The target is a C3H1-type domain-containing protein from Suillineae.

Target sequence: MPSSSRVCYSYSQTATCRFGSQCRFEHDEGSEVTNGPSKTQTQTPLDDFFATYPTFDYDSSASASSEFYRMCGQFCWDKEDKEREKAHHDFKDALVRQFNEIYGTDVNDLTSWHNLCEIVRISPIPDTLKSCREAVKATHVNIVDLVDTKVTREPVTRFVSEAKLSEYTKATGKFFPTDNAYAGGLLRYLLRRIMNPGQGRVSRSGQKTQKTQKTQTRGRRRRH

Starting nanobody, numbered sequentially along the chain: QVQLVESGGGMVQPGGSLRLSCAASGFTFSSYIMSWVRRAPGKGPEWVSDIGALGDFIWYADSVKGRFTISRDNAKNTLYLQMNSLKPEDTALYYCARDAGPYSGHYDHWGQGTQVTVSS

Computed backbone of the complex, before any changes:
């Protein structure tokens, strides 16, 4: 969906915009035409993705993964279909953009870290960037759930381990792309190994996670 | 010493309303997720609602969505639950709980509870 990504579509069509002077897109100051109630622009990256498939009746209040798989079923796409492969790639990109729009990309913004801490249910909220980052790295949550909670209002479950998160992710199909890990700074602190949990090295900074878990875990893993 | 004291319970007819309060002391209330949890006669605890430390994120159990409203006043260290359109199934002891564990559903402190009874 290319359309009005840099120019406010609502303003360009009706000369009005719900966000007024706070709109992040350009407003052309042509003649104002008042033909009825103001139009609003509330498109999300997921809205834009599903809009490229106009025969699919996307429910923006449902889980994004559930809607993607429902669309694949409606279009009779199997896993080897090239159209499904392209759609899946674009869906993954939309998920990453959606996460970054909700939670931000500036790893030095304490407000963004506090918001993330709250939604992943870290309590109490830590005071500093360093303590927020440490707490988030110690927290195992499904990233699609973090995207979905804004619309489903379902609480995000914290899992005791990477292995339990992997079980949940596989059972629900709520996979998040790892090949886009550097798209947003905060996102990378939540990435976990889904296909091979607890196996060998993690990404660059995570050397300690596998070994500290093994020296220890008698109490922690069993007391949920 | 963390203290959580619930109040505002009582008897009410179906369709009625009650507002519960929880006075918190002994900790930095504004830093914690707070919850309402209820225990009906003969049943285990049932989660009702959560509210984030800053009040920006609110979650409800399906059984109470649209009828109950959680809120907090961090200046007064008080948690609230407005309960409307009450049903006999809402009869329970209602607890204010502080969420501070590393795992989902771990409450480290609870109040004594306030009884809500909905009957004709």
């Amino acid at each position: 969906m290319p359309s009005s990504s840099r120019v406010c579509y609502s303003y360009s069509q009706t000369a009005t915009c719900r966000f007024g002077s706070q709109c992040r897109f350009e407003h052309d100051e042509g003649s104002e035409v008042t033909n009825g109630p103001s139009k609003t622009q509330t498109q999300t990256p997921l809205d834009d993705f599903f809009a490229t498939y106009p025969t699919f009746d996307y429910d923006s209040s449902a889980s994004a993964s559930s809607e993607f798989y429902r669309m694949c079923g409606q279009f009779c796409w199997d896993k080897e279909d090239k159209e499904r492969e392209k759609a899946h790639h674009d869906f993954k990109d939309a998920l990453v953009r959606q996460f970054n729009e909700i939670y931000g990309t500036d790893v030095n913004d304490l407000t963004s870290w506090h918001n993330l801490c709250e939604i992943v249910r870290i309590s109490p909220i830590p005071d500093t960037l360093k303590s927020c980052r440490e707490a988030v790295k110690a927290t195992h949550v499904n990233i699609v759930d973090l995207v979905d909670t804004k619309v489903t209002r379902e609480p995000v479950t914290r899992f005791v381990s990477e292995a339990k998160l992997s079980e949940y992710t596989k059972a629900t199909g709520k996979f998040f792309p790892t090949d886009n890990a550097y798209a947003g700074g905060l996102l990378r602190y939540l990435l976990r190994r889904i296909m091979n949990p607890g196996q060998g090295r993690v990404s660059r900074s995570g050397q300690k996670t596998q070994k500290t878990q093994k020296t220890q875990t008698r109490g922690r893993r069993r007391r949920h | 010493q963390v203290q959580l004291v619930e109040s505002g319970g009582g008897m009410v007819q179906p369709g009625g309303s009650l507002r519960l309060s929880c006075a918190a002391s002994g900790f930095t209330f504004s830093s914690y997720i707070m919850s309402w949890v209820r225990r009906a006669p003969g049943k285990g605890p049932e989660w009702v609602s959560d509210i984030g430390a800053l009040g920006d994120f609110i979650w409800y159990a399906d059984s109470v969505k649209g009828r109950f409203t959680i809120s907090r006043d961090n200046a007064k260290n008080t948690l609230y639950l407005q309960m409307n359109s009450l049903k006999p199934e809402d009869t329970a002891l209602y607890y204010c709980a502080r969420d501070a564990g590393p795992y989902s559903g771990h409450y480290d402190h609870w109040g004594q509870g306030t009884q809500v009874t909905v009957s004709s």

Every structure and binding effect described here is computed rather than measured.

## Positions 53 and 102

The starting binder has no reliable modelled placement, so its contacts are unknown. What happens with threonine in place of its Ala53, in CDR2, and leucine in place of Pro102, in CDR3?

The mutant ranks about the same. It too lacks a dependable pose, and the starting design remains the incumbent.

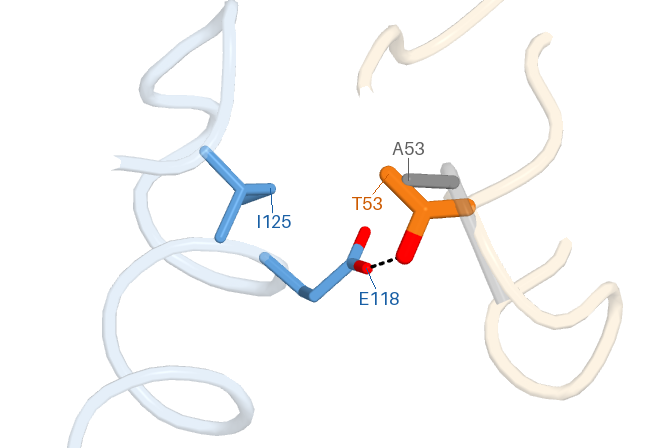
Threonine (orange) in place of Ala53 (gray) near target Glu118 and Ile125 (blue), with the old binder overlaid on the new pose. Dashes in these pictures mark polar contacts in a single prediction; the text follows the consensus of the predictions, so the two can differ.

## Positions 56 and 101

Still without contacts to consult, what should we expect from serine in place of the binder's Asp56, in CDR2, and threonine in place of Gly101, in CDR3?

Predicted binding is far stronger, and this mutant becomes the incumbent. A credible pose emerges, with backbone hydrogen bonds from Ser56 to target Glu118 and from Thr101 to target Arg158. Removing a negative charge near that glutamate may help, though neither mutation can be credited alone.

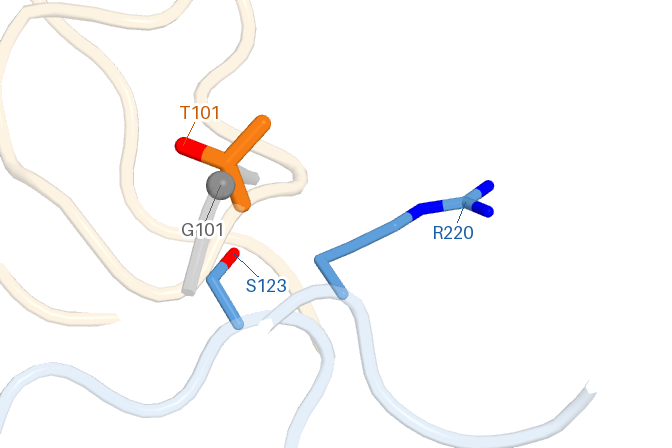
Threonine in place of Gly101, with target Ser123 and Arg220.

## Positions 56 and 99

The binder's Ser56 and, in CDR3, Asp99 make backbone hydrogen bonds to target Glu118 and Ser123, respectively. What comes of alanine in place of Ser56 and asparagine in place of Asp99?

The ranking hardly moves, and the incumbent stays. The pose shifts but both bonds survive, presumably because they need no particular side chain.

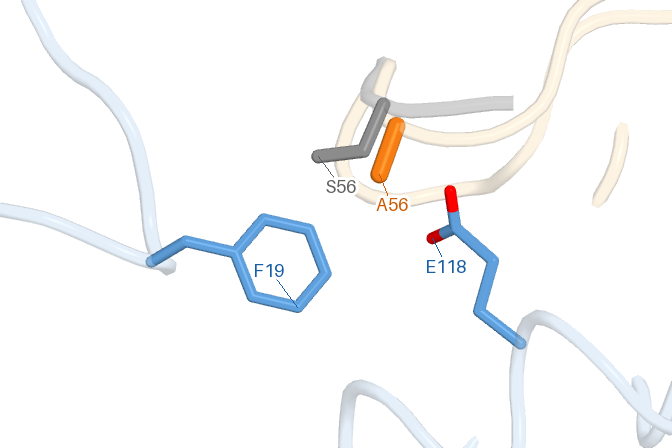
Alanine in place of Ser56, with target Phe19 and Glu118 and the old binder overlaid on the new pose.

## Positions 57 and 102

In CDR2, Phe57 rests against target Glu118 and Ile119, while CDR3's Pro102 grazes target Arg158. How does the binder fare with methionine in place of Phe57 and glycine in place of Pro102?

It ranks far better, and both mutations are carried forward. In a shifted pose, Met57 keeps the packing and adds a backbone hydrogen bond to target Glu118. The Gly102 backbone bonds to target Arg121, and binder Tyr103 settles against target Arg158. Added flexibility at either position may let the loops fit more closely.

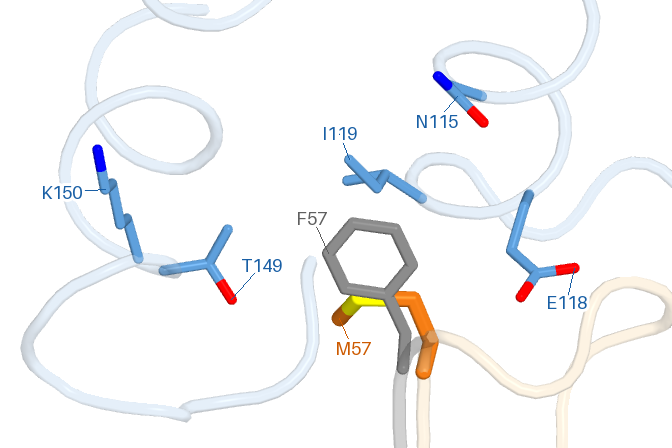
Methionine in place of Phe57, with target Asn115, Glu118, Ile119, Thr149 and Lys150.

## Position 52

Gly52, in CDR2, only brushes target Glu118. What does glutamate in place of Gly52 do?

This mutation is predicted to impair binding severely and is dropped. The binder can no longer be placed reliably, plausibly because the new carboxylate and the target's glutamate repel each other.

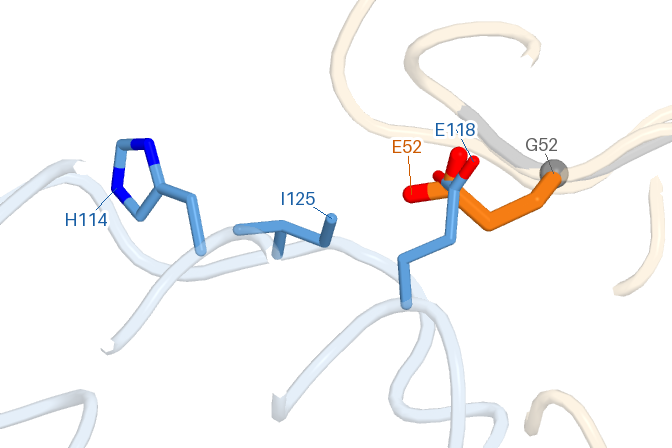
Glutamate in place of Gly52, with target His114, Glu118 and Ile125 and the mutant overlaid on the earlier pose.

## Positions 32 and 54

Tyr32, in CDR1, lies against target Pro124. Leu54, in CDR2, nestles among target His114, Glu118 and Ile125, its backbone bonded to the glutamate. What follows from glutamine in place of Tyr32 and tyrosine in place of Leu54?

Predicted binding is far weaker, so the incumbent stands. Both positions keep their contacts and even add hydrogen bonds, Gln32 to target Ser123 and Tyr54 to target His114, while binder Met57 loses its backbone bond to target Glu118. These contacts do not readily explain so large a decline.

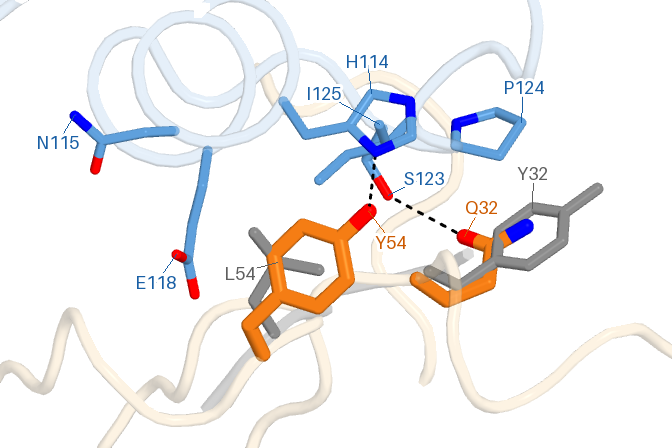
Tyrosine in place of Leu54 and glutamine in place of Tyr32, with target His114, Asn115, Glu118, Ser123, Pro124 and Ile125.

## Position 100

Ala100, in CDR3, makes glancing contact with target Ser123 and Pro124. What is the effect of proline in place of Ala100?

Predicted binding is essentially unchanged, and the proline is not kept. Binder Ser104 gains a hydrogen bond to target Arg121, but Pro100 stays as peripheral as the alanine, which may explain the tolerance.

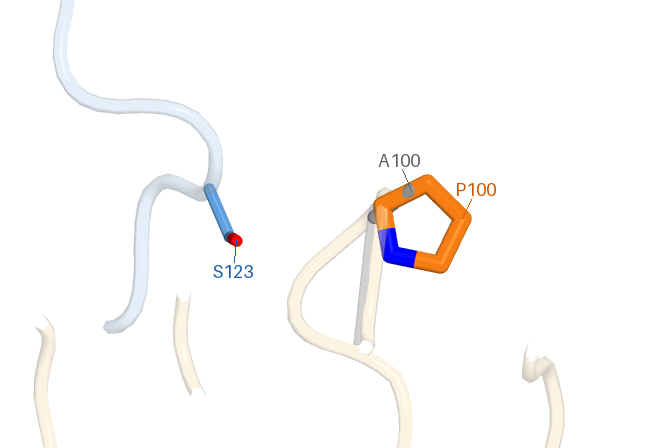
Proline in place of Ala100, with target Ser123.

## Positions 32 and 55

Binder Tyr32 leans on target Pro124, and the backbone of CDR2's Gly55 bonds to target Glu118. How about phenylalanine in place of Tyr32 with aspartate in place of Gly55?

The mutant ranks worse and is set aside, although both contacts persist. An acid near target Glu118 is a plausible cause, but losing glycine's flexibility or tyrosine's hydroxyl could also matter.

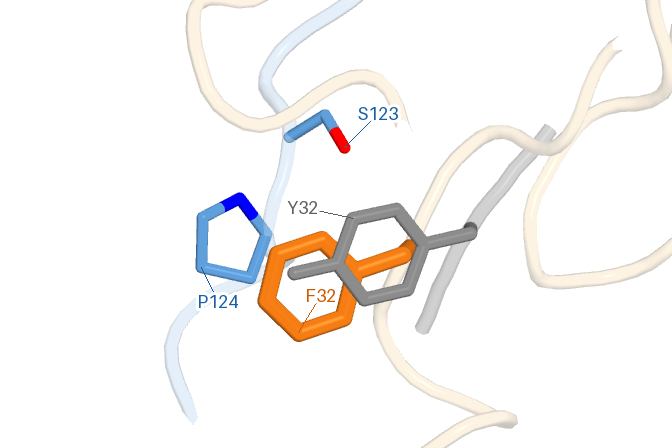
Phenylalanine in place of Tyr32, with target Ser123 and Pro124.

## Positions 32 and 56

In the incumbent, Tyr32 touches target Pro124, and Ser56 bonds to target Glu118 through both backbone and hydroxyl. Where does leucine in place of Tyr32, with arginine in place of Ser56, lead?

The pair is predicted to impair binding, and neither is kept. Leu32 contacts target Ser123 and Pro124, while Arg56 retains only the backbone bond. As the pose shifts, binder Ser31 loses its packing with target Pro124, and binder Leu54 with target Ile125. This looser fit may account for the decline.

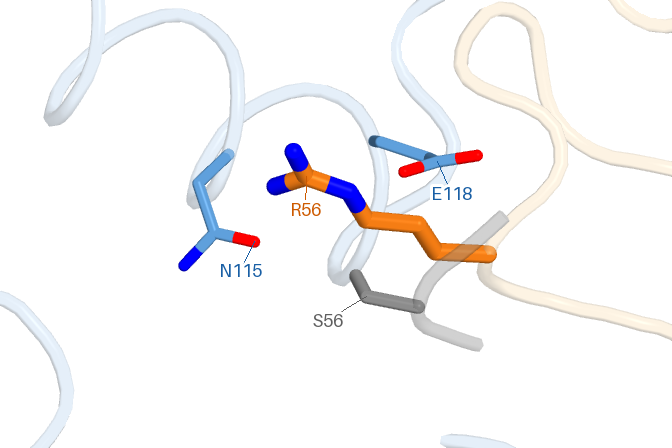
Arginine in place of Ser56, with target Asn115 and Glu118.

## Positions 31 and 54

CDR1's Ser31 sits against target Pro124 and bonds backbone to backbone with target Ile125. Binder Leu54 contacts target His114, Glu118 and Ile125. What happens with methionine in place of Ser31 and serine in place of Leu54?

Predicted binding is weaker, leaving the incumbent in place. Met31 keeps its bond but packs against target Ile125 instead. Ser54 bonds to target Glu118 through backbone and hydroxyl, yet the leucine's packing disappears, as do the backbone bonds from binder Gly55, Ser56 and Met57 to that glutamate. Leu54 may hold the loop in position, though its effect is not isolated.

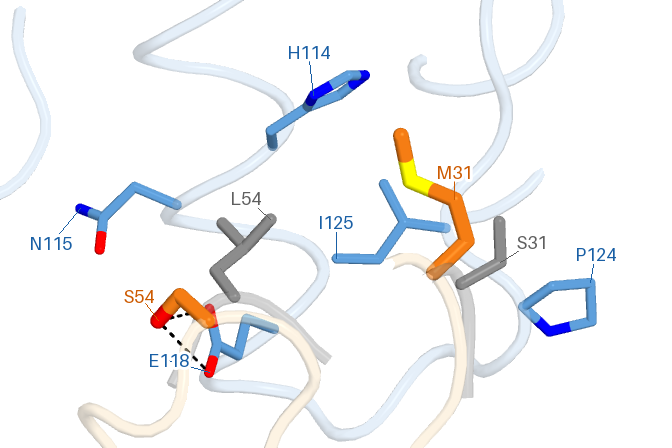
Serine in place of Leu54 and methionine in place of Ser31, with target His114, Asn115, Glu118, Pro124 and Ile125.

## Position 101

Binder Thr101 reaches target Arg158 through a backbone hydrogen bond. How does serine in place of Thr101 compare?

It ranks about level, and threonine stays. The bond survives a shift in pose, suggesting that threonine's methyl group contributes little.

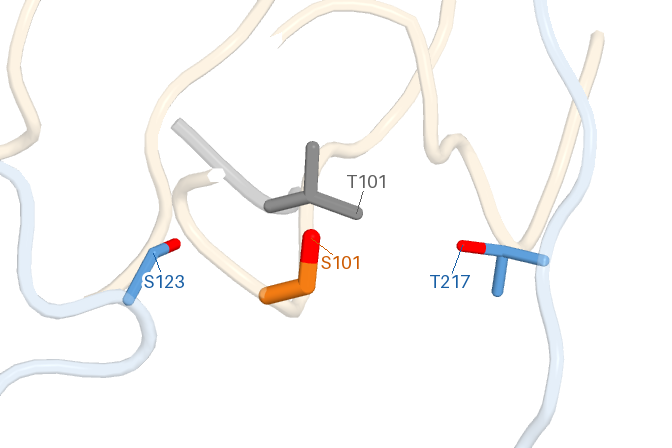
Serine in place of Thr101, with target Ser123 and Thr217.

## Positions 57 and 99

Binder Met57 touches target Glu118 and Ile119, with a backbone bond to the former. Binder Asp99 forms a salt bridge with target Arg121 and a backbone bond to target Ser123. What results from leucine in place of Met57 and asparagine in place of Asp99?

Little changes in predicted binding, and the incumbent holds. Leu57 keeps only the packing and Asn99 only the backbone bond, while binder Asp50 also loses its salt bridge to target Arg121. These bridges apparently add little.

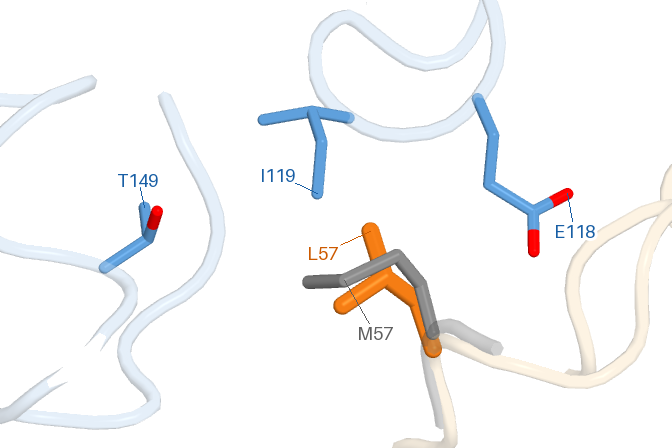
Leucine in place of Met57, with target Glu118, Ile119 and Thr149.

## Position 52 again

Binder Gly52 still only skims target Glu118. What does leucine in place of Gly52 do?

The mutation is predicted to improve binding, giving a new incumbent. Leu52 packs against target Glu118, Ile119 and Arg121. Binder Met57 trades its contacts with target Glu118 for packing against Thr149 and Lys150, and binder Ala53 loses its backbone bond to that glutamate. Leucine probably fills available space without the repulsion an acid would bring.

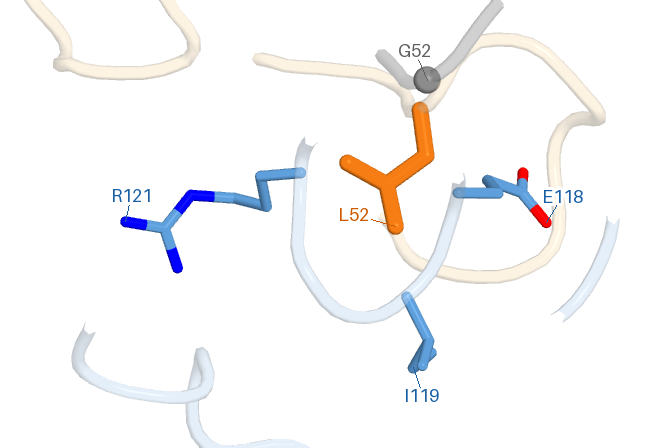
Leucine in place of Gly52, with target Glu118, Ile119 and Arg121.

## Position 99

Binder Asp99 now makes just its backbone bond to target Ser123. What about asparagine in place of Asp99 on its own?

The mutant ranks about the same and is not adopted. The bond remains, and the charge again seems dispensable.

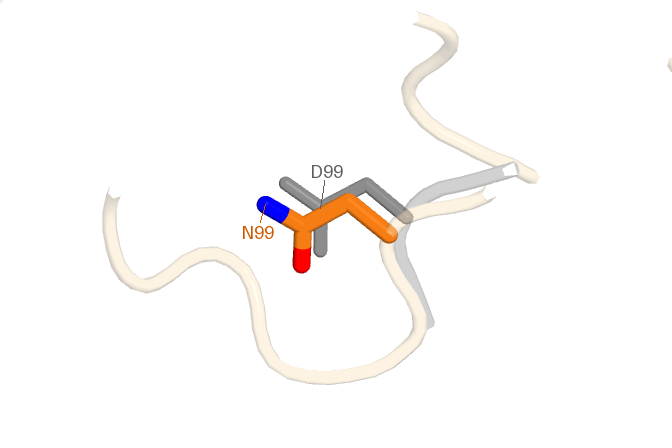
Asparagine in place of Asp99, with no target residue close enough to be drawn.

## What the target asks of a binder

The best design overall carries Leu52, Ser56, Met57, Thr101 and Gly102. It ranks far better than the start and has a confidently predicted interface.

Its sequence: QVQLVESGGGMVQPGGSLRLSCAASGFTFSSYIMSWVRRAPGKGPEWVSDILALGSMIWYADSVKGRFTISRDNAKNTLYLQMNSLKPEDTALYYCARDATGYSGHYDHWGQGTQVTVSS

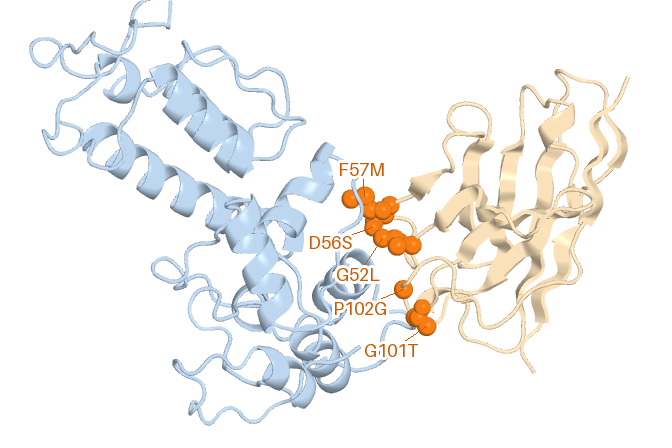
The whole final complex, with the target pale blue, the binder pale orange and side chains that differ from the start as orange spheres.

The predictions favor a CDR2 that offers target Glu118 backbone hydrogen bonds from Leu54, Gly55 and Ser56, along with the serine's hydroxyl. Around these they favor hydrophobic packing: binder Leu52 and Met57 against target Ile119, and binder Leu54 against target His114 and Ile125. Leucine also appears acceptable at position 57. Binder Trp59, never varied, lies against target Glu154 and Pro155.

In CDR1, the predictions favor keeping small Ser31 and aromatic Tyr32 against target Pro124, although both change only alongside other mutations. CDR3 works largely through its backbone, accepting aspartate or asparagine at 99 and threonine or serine at 101, with flexible Gly102 beside Tyr103, which meets target Arg158.

The predictions argue against acids near target Glu118, most clearly at binder position 52 and possibly at 55 and 56. More tentatively, they disfavor arginine at 56 and polar replacements for Leu54, even ones that add a hydrogen bond.